The target was a FeoA-like domain protein from Bacillota, a member of a family associated with bacterial uptake of ferrous iron.

Target sequence: MENQNTLNKIKSNNYVEVINLDVNGDMRRRFLDLGIIKGTRIKILYRSPLGDPRAYLIRGAVIAIRDEEAEHIYVQSINKEMN

Starting binder, a helical miniprotein of 94 residues: DEEEAALLFAGFLLDELEEELGIEFDEEELGGISPAELRGIKNAAEAARFKKRKGAASFRNAAAALEKKLREKSDEIYNKVMTRTFSRVRRALQ

This is the structural model for those sequences.
């Protein structure tokens, strides 16, 4: 199992921490507005019935992110941030 | 369970999509499930009852039609509607 991967590849019910964003422009601005920055902790929730988009728990809010967007968010696995 | 979450997703997506776009779907567009029937799935217990009566495959056509319609919209609208839908599903499963 890799310790670093893109957000879209992480199995559900796992916790990760953002390492980096490899995107510029409007998509980067959206991520920053959502609070997705280095050090942000994310819980992977579940996929829509059609497989995309996926739900994530970020800073206490549920956020839908498509795989084509999530592939630009590099993460590493962590222990649960809070119980 | 996963199927119950999918049923809740379809029902909440119908609500959110109709509210955001101001349109209505009929039973034919939803693959044979009435809008009222789909909107009536508000919690895990109702989703489980629907699953027993209709089977797992019956709601997937509805969800696909709804999501396809939403994919025609701007990324901003798509993300807003999807985020709201997932939020309601999570609350309903608590």
């Amino acid at each position: 199992m890799e310790n670093q991967n893109t957000l879209n590849k992480i199995k559900s019910n796992n916790y990760v921490e953002v390492i980096n964003l490899d995107v510029n422009g409007d998509m980067r601005r959206r991520f920053l507005d959502l609070g997705i920055i280095k050090g942000t902790r994310i819980k992977i929730l579940y996929r829509s019935p059609l497989g995309d988009p996926r739900a994530y728990l970020i800073r206490g809010a549920v956020i839908a992110i498509r795989d084509e967007e999530a592939e630009h968010i590099y993460v590493q696995s962590i222990n649960k941030e809070m119980n | 369970d996963e199927e119950e979450a999918a049923l809740l997703f379809a029902g909440f997506l119908l609500d959110e999509l109709e509210e955001e776009l101001g349109i209505e779907f009929d039973e034919e567009e939803l693959g044979g499930i009435s809008p009222a029937e789909l909107r009536g799935i508000k919690n895990a217990a109702e989703a489980a009852r629907f699953k027993k009566r209709k089977g797992a495959a019956s709601f997937r056509n509805a969800a696909a039609a709804l999501e396809k319609k939403l994919r025609e919209k701007s990324d901003e609208i798509y993300n807003k509607v999807m985020t709201r839908t997932f939020s309601r599903v999570r609350r309903a499963l608590q």

The site on the target comprised strands bearing Tyr46, Ala55, Val62 and Ala64, a loop running from Ser48 to Pro53, and the charged residues Arg30, Arg66 and Glu69. All structures and binding effects described here were inferred by computation, not measured. Each mutant was made from, and compared with, the best design so far, called the parent.

## Mutant 1: Position 86

Swapping Phe86 to His brought a steep decline in predicted affinity. The phenylalanine had nestled among the target's Tyr46, Arg47, Ser48, Pro53, Arg54, Ala55 and Ala64. Histidine kept only Tyr46, Ser48 and Ala55, and a new backbone hydrogen bond to Tyr46 apparently could not compensate for a smaller, more polar ring.

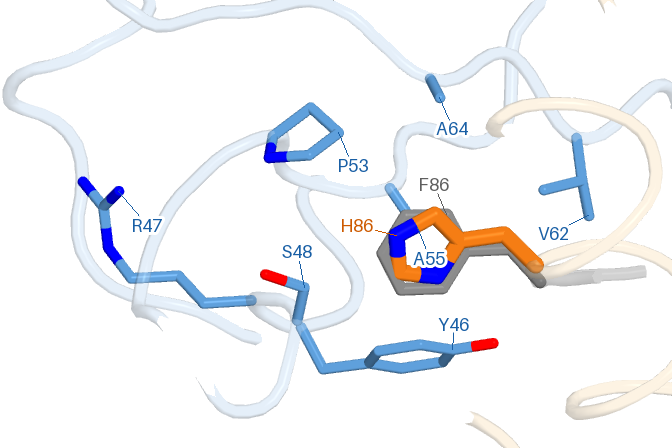
Phe86 (gray) to His (orange), with target residues including Tyr46, Pro53 and Ala55 in blue. These views use one predicted model apiece and draw its polar contacts as dashes; the text goes by what most predictions agree on, which may be fewer bonds.

## Mutant 2: Position 9

With Phe9 changed to Tyr, the binder was predicted to track the parent closely. Both rings lay against the target's Ser48 and Pro49, suggesting that the hydroxyl mattered little. Binder Glu67 gained a hydrogen bond to Ser48, but the swap was not kept.

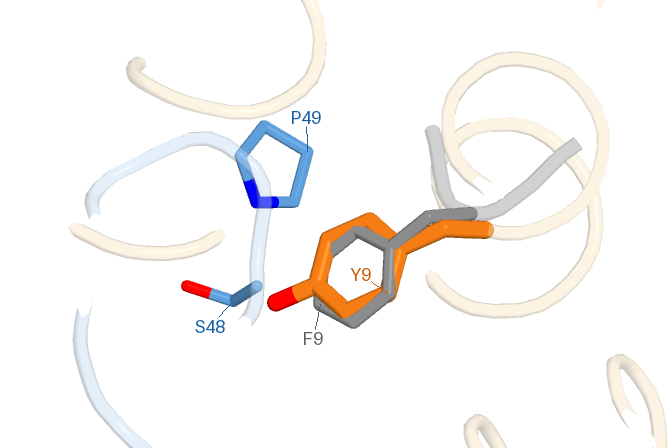
Phe9 to Tyr, beside target Ser48 and Pro49.

## Mutant 3: Positions 63, 71 and 86

Together, Ala63 to Ile, Arg71 to Lys and Phe86 to Glu greatly reduced modelled binding. The mutant could not be placed reliably on the target, so its contacts were unknown. Putting a charge in the largely nonpolar seat of Phe86 was a plausible cause, though not an isolated one.

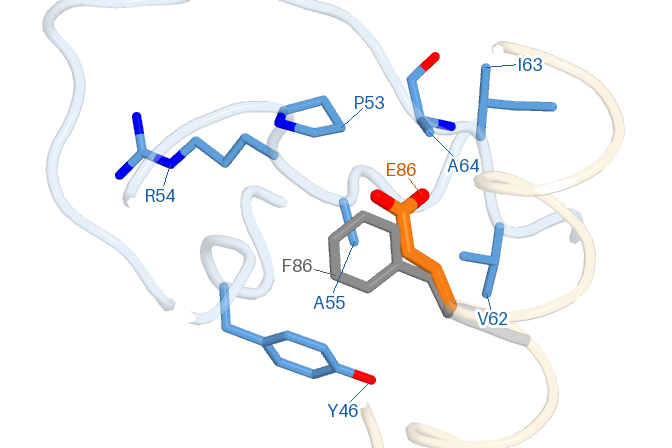
Phe86 to Glu, overlaid on the parent's pose, near target Tyr46, Pro53, Ala55 and Ala64.

## Mutant 4: Position 75

Predicted binding with Asp75 to Trp worsened. The aspartate had formed a salt bridge with target Arg66. Tryptophan instead lay against the target's Arg30, Leu34 and Glu69, hydrogen bonding to the last, while binder Asn79 lost contact with Arg30. The charge pair seemed worth more than the added surface.

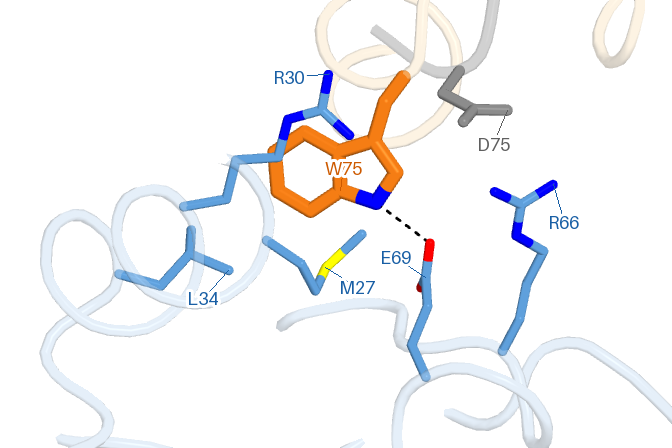
Asp75 to Trp, with target Arg30, Leu34, Arg66 and Glu69.

## Mutant 5: Position 67

When Glu67 was swapped to Trp, computed affinity fell sharply. Both side chains rested on target Leu50, so the contacts did not explain the loss.

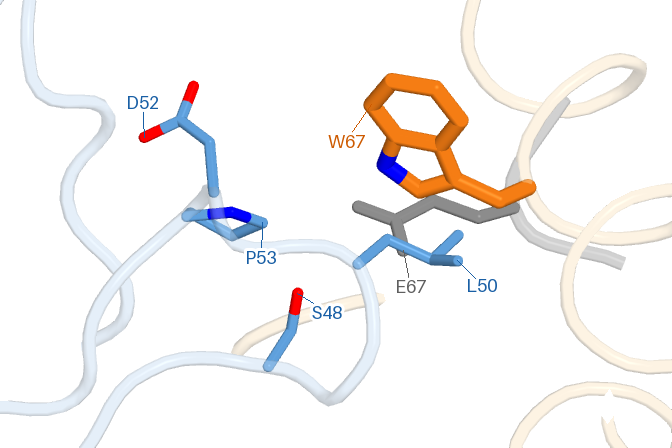
Glu67 to Trp, near target Ser48, Leu50 and Asp52.

## Mutant 6: Positions 67, 75 and 78

Following Glu67 to Asp, Asp75 to Thr and Tyr78 to Glu, expected affinity dropped far below the parent's. Asp67 and Glu78 both formed salt bridges with target Arg66, but the original bridge from position 75 disappeared, as did the tyrosine's packing against target Pro53. Extra charge pairs apparently could not replace the earlier arrangement.

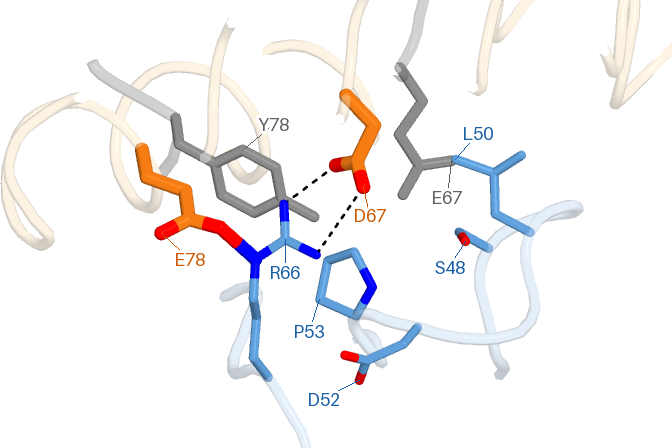
Tyr78 to Glu and Glu67 to Asp, with target Leu50, Pro53 and Arg66.

## Mutant 7: Position 4

Glu4 to Leu produced no real departure from the parent's predicted affinity. Neither residue made lasting contact with the target. Binder Glu67 again gained a hydrogen bond to target Ser48 without evident benefit, and the parent stayed unchanged.

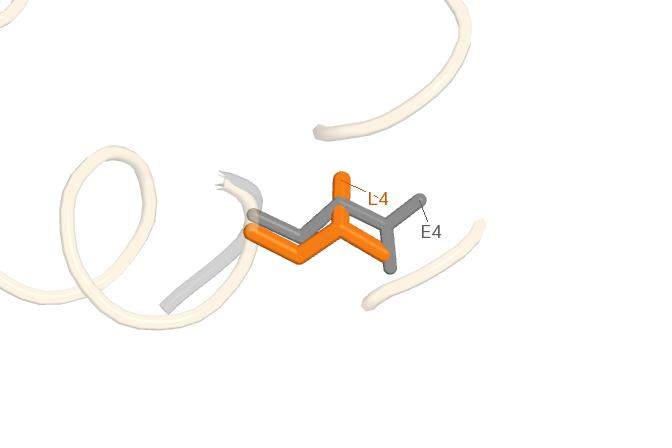
Glu4 to Leu, with no target residue near enough to draw.

## Mutant 8: Position 6

Carrying Ala6 to Trp, the binder was expected to fall far short of the parent. The alanine had sat against target Pro49, and the mutant had no dependable binding geometry. There was probably too little room for an indole ring.

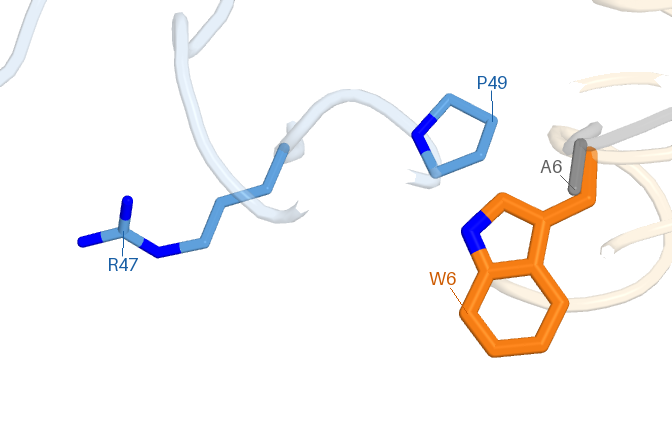
Ala6 to Trp, beside target Arg47 and Pro49.

## Mutant 9: Position 90

The effect of Arg90 to His was to boost predicted binding. Arginine had only grazed the target, whereas histidine packed against its Leu45 and Val62 and made two hydrogen bonds with Tyr46, one through backbone. A compact ring seemed to suit this mostly nonpolar surface. Elsewhere, binder Glu67 gained hydrogen bonds to target Ser48 and the Leu50 backbone, while binder Ala6 lost contact with Pro49. This mutant became the parent.

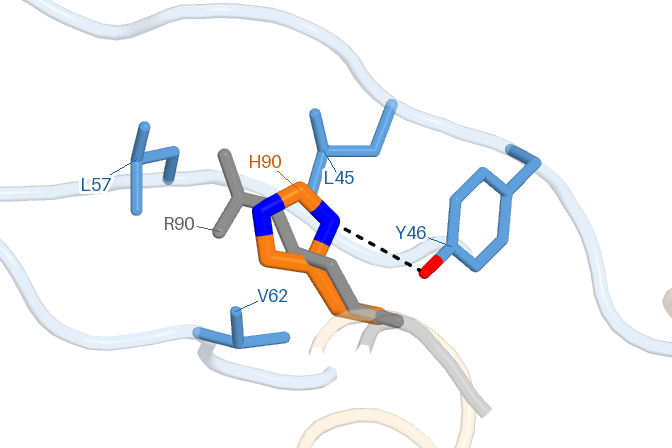
Arg90 to His, with target Leu45, Tyr46, Leu57 and Val62.

## Mutant 10: Positions 68, 79 and 90

Modelled binding with Lys68 to Arg, Asn79 to Glu and His90 to Glu worsened greatly. Position 68 remained marginal, and Glu79 traded contact with target Arg30 for a salt bridge to Arg66. Glu90 lost target Leu45 and one hydrogen bond to Tyr46, which may have contributed.

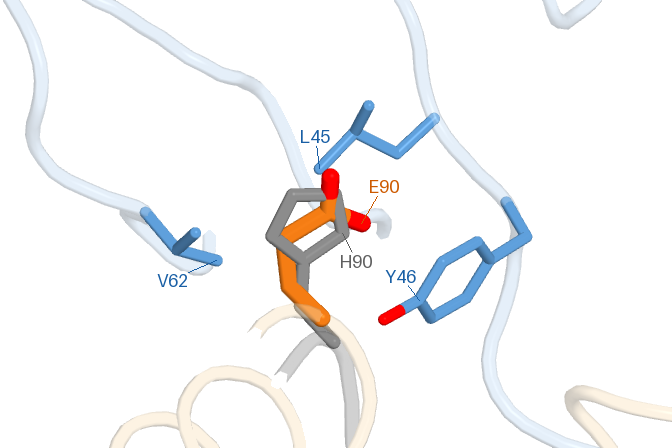
His90 to Glu, with target Leu45, Tyr46 and Val62.

## Mutant 11: Positions 86 and 90

When Phe86 to Ile and His90 to Tyr were introduced, predicted affinity fell steeply. Isoleucine reached only the target's Tyr46 and Ala55. Tyr90 retained the histidine's packing but lacked one hydrogen bond, and binder Glu67 lost its bond to the target's Leu50 backbone. The shrunken footprint at 86 was the likeliest cause, although neither swap was tested alone.

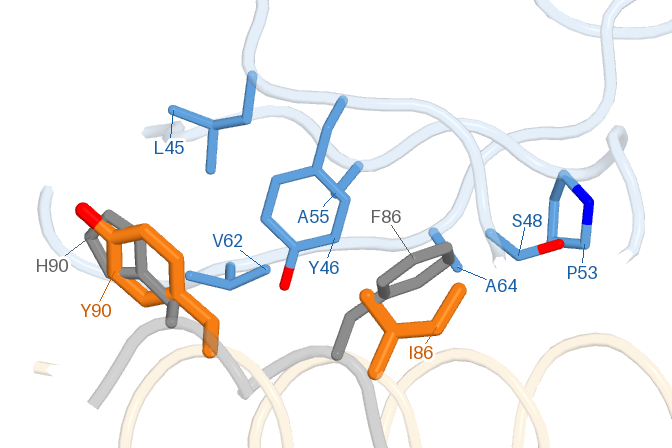
Phe86 to Ile and His90 to Tyr, with target Leu45, Tyr46, Ala55 and Val62.

## Mutant 12: Positions 67 and 87

After Glu67 to Pro and Ser87 to Asp, computed affinity decreased greatly relative to the parent. Proline gave up the hydrogen bonds to target Ser48 and Leu50 and may have distorted its own helix. Binder Arg71 also lost a hydrogen bond to the target's Asp52 backbone. Position 87 merely brushed target Val62 in both designs.

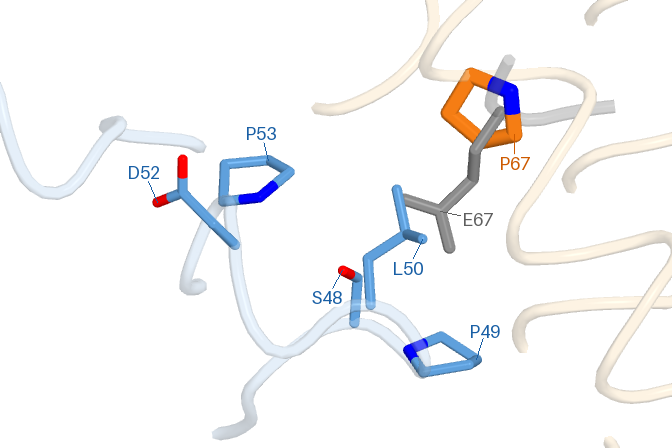
Glu67 to Pro, beside target Ser48, Pro49, Leu50 and Asp52.

## Mutant 13: Positions 10 and 61

Ala10 to Val with Asn61 to Lys gave an improvement in predicted affinity. Valine came just within reach of target Pro49, position 61 stayed off the interface, and binder Phe59 newly settled against Pro49. The benefit may have been indirect, through adjusted packing around that proline. Both swaps were carried forward.

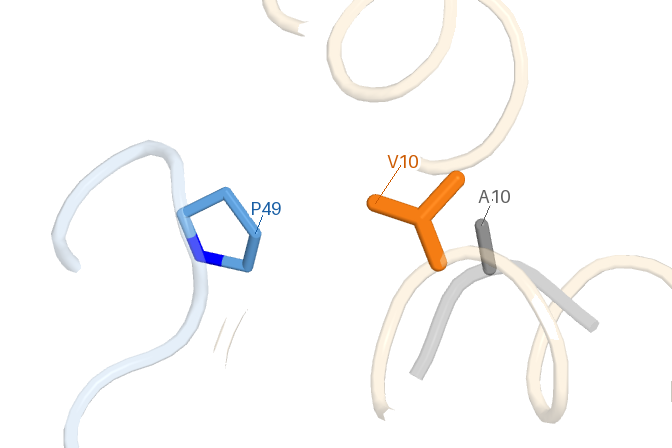
Ala10 to Val, near target Pro49.

## Mutant 14: Positions 43, 67 and 79

With Asn43 to Thr, Glu67 to Leu and Asn79 to Asp, the binder was predicted to underperform the parent by a wide margin. Position 43 stayed clear of the target, and Asp79 formed salt bridges with target Arg30 and Arg66. Leu67 still touched target Leu50 but lost the hydrogen bond to Ser48, and binder Phe59 left Pro49, suggesting a loosened hold on the loop.

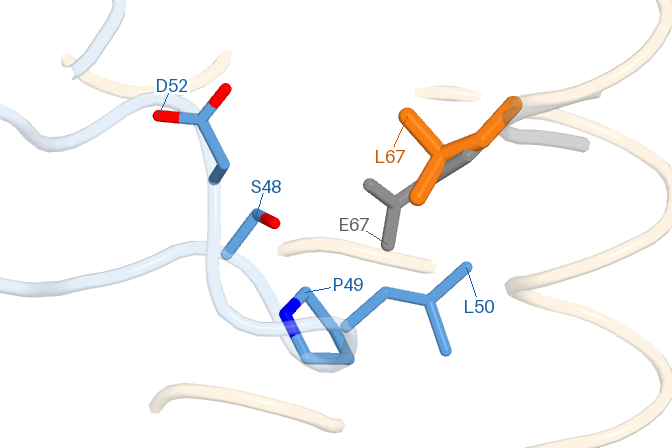
Glu67 to Leu, with target Ser48, Pro49 and Leu50.

## Mutant 15: Positions 7, 79 and 82

Leu7 to Ile, Asn79 to Asp and Met82 to Ala together strengthened modelled binding. Where asparagine had made only glancing contacts, Asp79 paired with target Arg30 and Arg66, despite the like charge of nearby Glu69. Ala82 gave up most of the methionine's contact with target Pro53, and position 7 stayed off the interface. The salt bridges probably helped, although they had not rescued the previous mutant. All three swaps entered the parent.

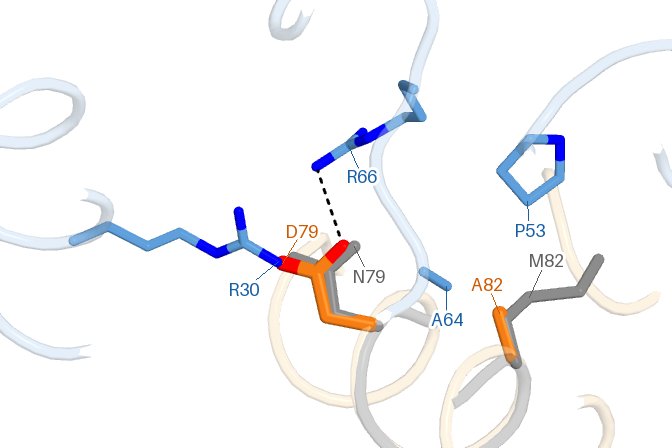
Asn79 to Asp and Met82 to Ala, with target Arg30, Pro53, Ala64 and Arg66.

## Mutant 16: Position 90

Predicted binding with His90 to Glu alone weakened. Glutamate still hydrogen bonded to target Tyr46 and touched Val62, but no longer packed against Leu45 or Tyr46. Hydrogen bonding thus seemed to be only part of the histidine's value.

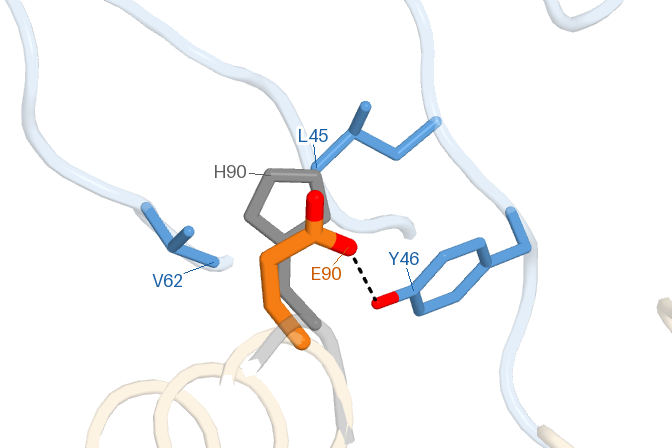
His90 to Glu, beside target Leu45, Tyr46 and Val62.

## Mutant 17: Positions 5, 9 and 71

When Ala5 to Ile, Phe9 to Asn and Arg71 to Lys went into the binder, computed affinity fell. Ile5 still met target Tyr46, while Asn9 kept Pro49 but lost Ser48. Lysine, despite its charge, retained neither the salt bridge nor the hydrogen bond to target Asp52. Binder Glu67 also lost its bond to Ser48, and contacts around Tyr46 rearranged, so no single cause could be assigned.

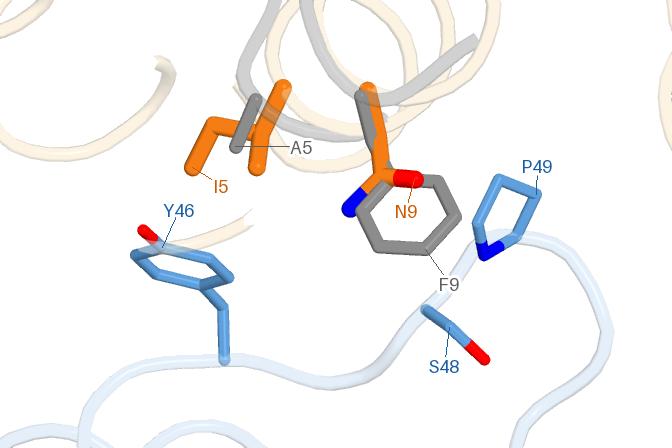
Phe9 to Asn and Ala5 to Ile, with target Tyr46, Ser48 and Pro49.

## What the predictions favored

The best design was mutant 15, predicted to bind far better than the starting binder. It carried Leu7 to Ile, Ala10 to Val, Asn61 to Lys, Asn79 to Asp, Met82 to Ala and Arg90 to His, and its interface was modelled with confidence.

Final sequence: DEEEAAILFVGFLLDELEEELGIEFDEEELGGISPAELRGIKNAAEAARFKKRKGAASFRKAAAALEKKLREKSDEIYDKVATRTFSRVHRALQ

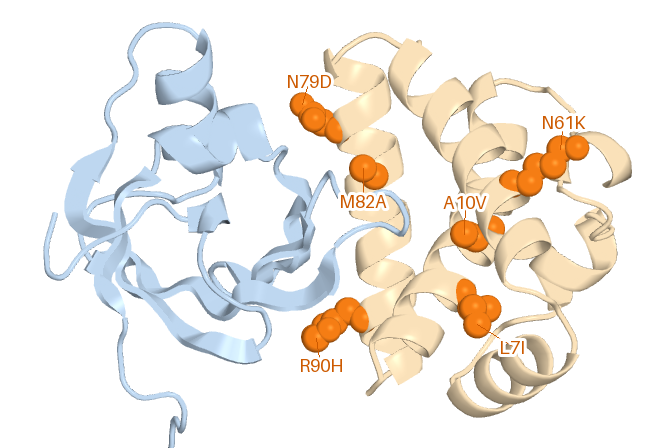
The final complex, with the target pale blue, the binder pale orange and the changed side chains as orange spheres.

On the target's strands, the predictions favored rings: phenylalanine at binder position 86 for broad nonpolar contact, and histidine at 90 for packing combined with hydrogen bonding. Around the target's Pro49 loop, they favored a small residue at binder position 6, an aromatic at 9, glutamate at 67 and probably arginine at 71. Opposite target Arg30 and Arg66, they favored aspartate at 75 and, less certainly, at 79.

The changes to avoid were bulk at 6, 67 or 75, smaller or polar residues at 86, and glutamate at 90. Every mutant that replaced Glu67 was predicted to bind far more weakly, and new salt bridges did not appear to make up for lost packing and hydrogen bonds along the target's loop.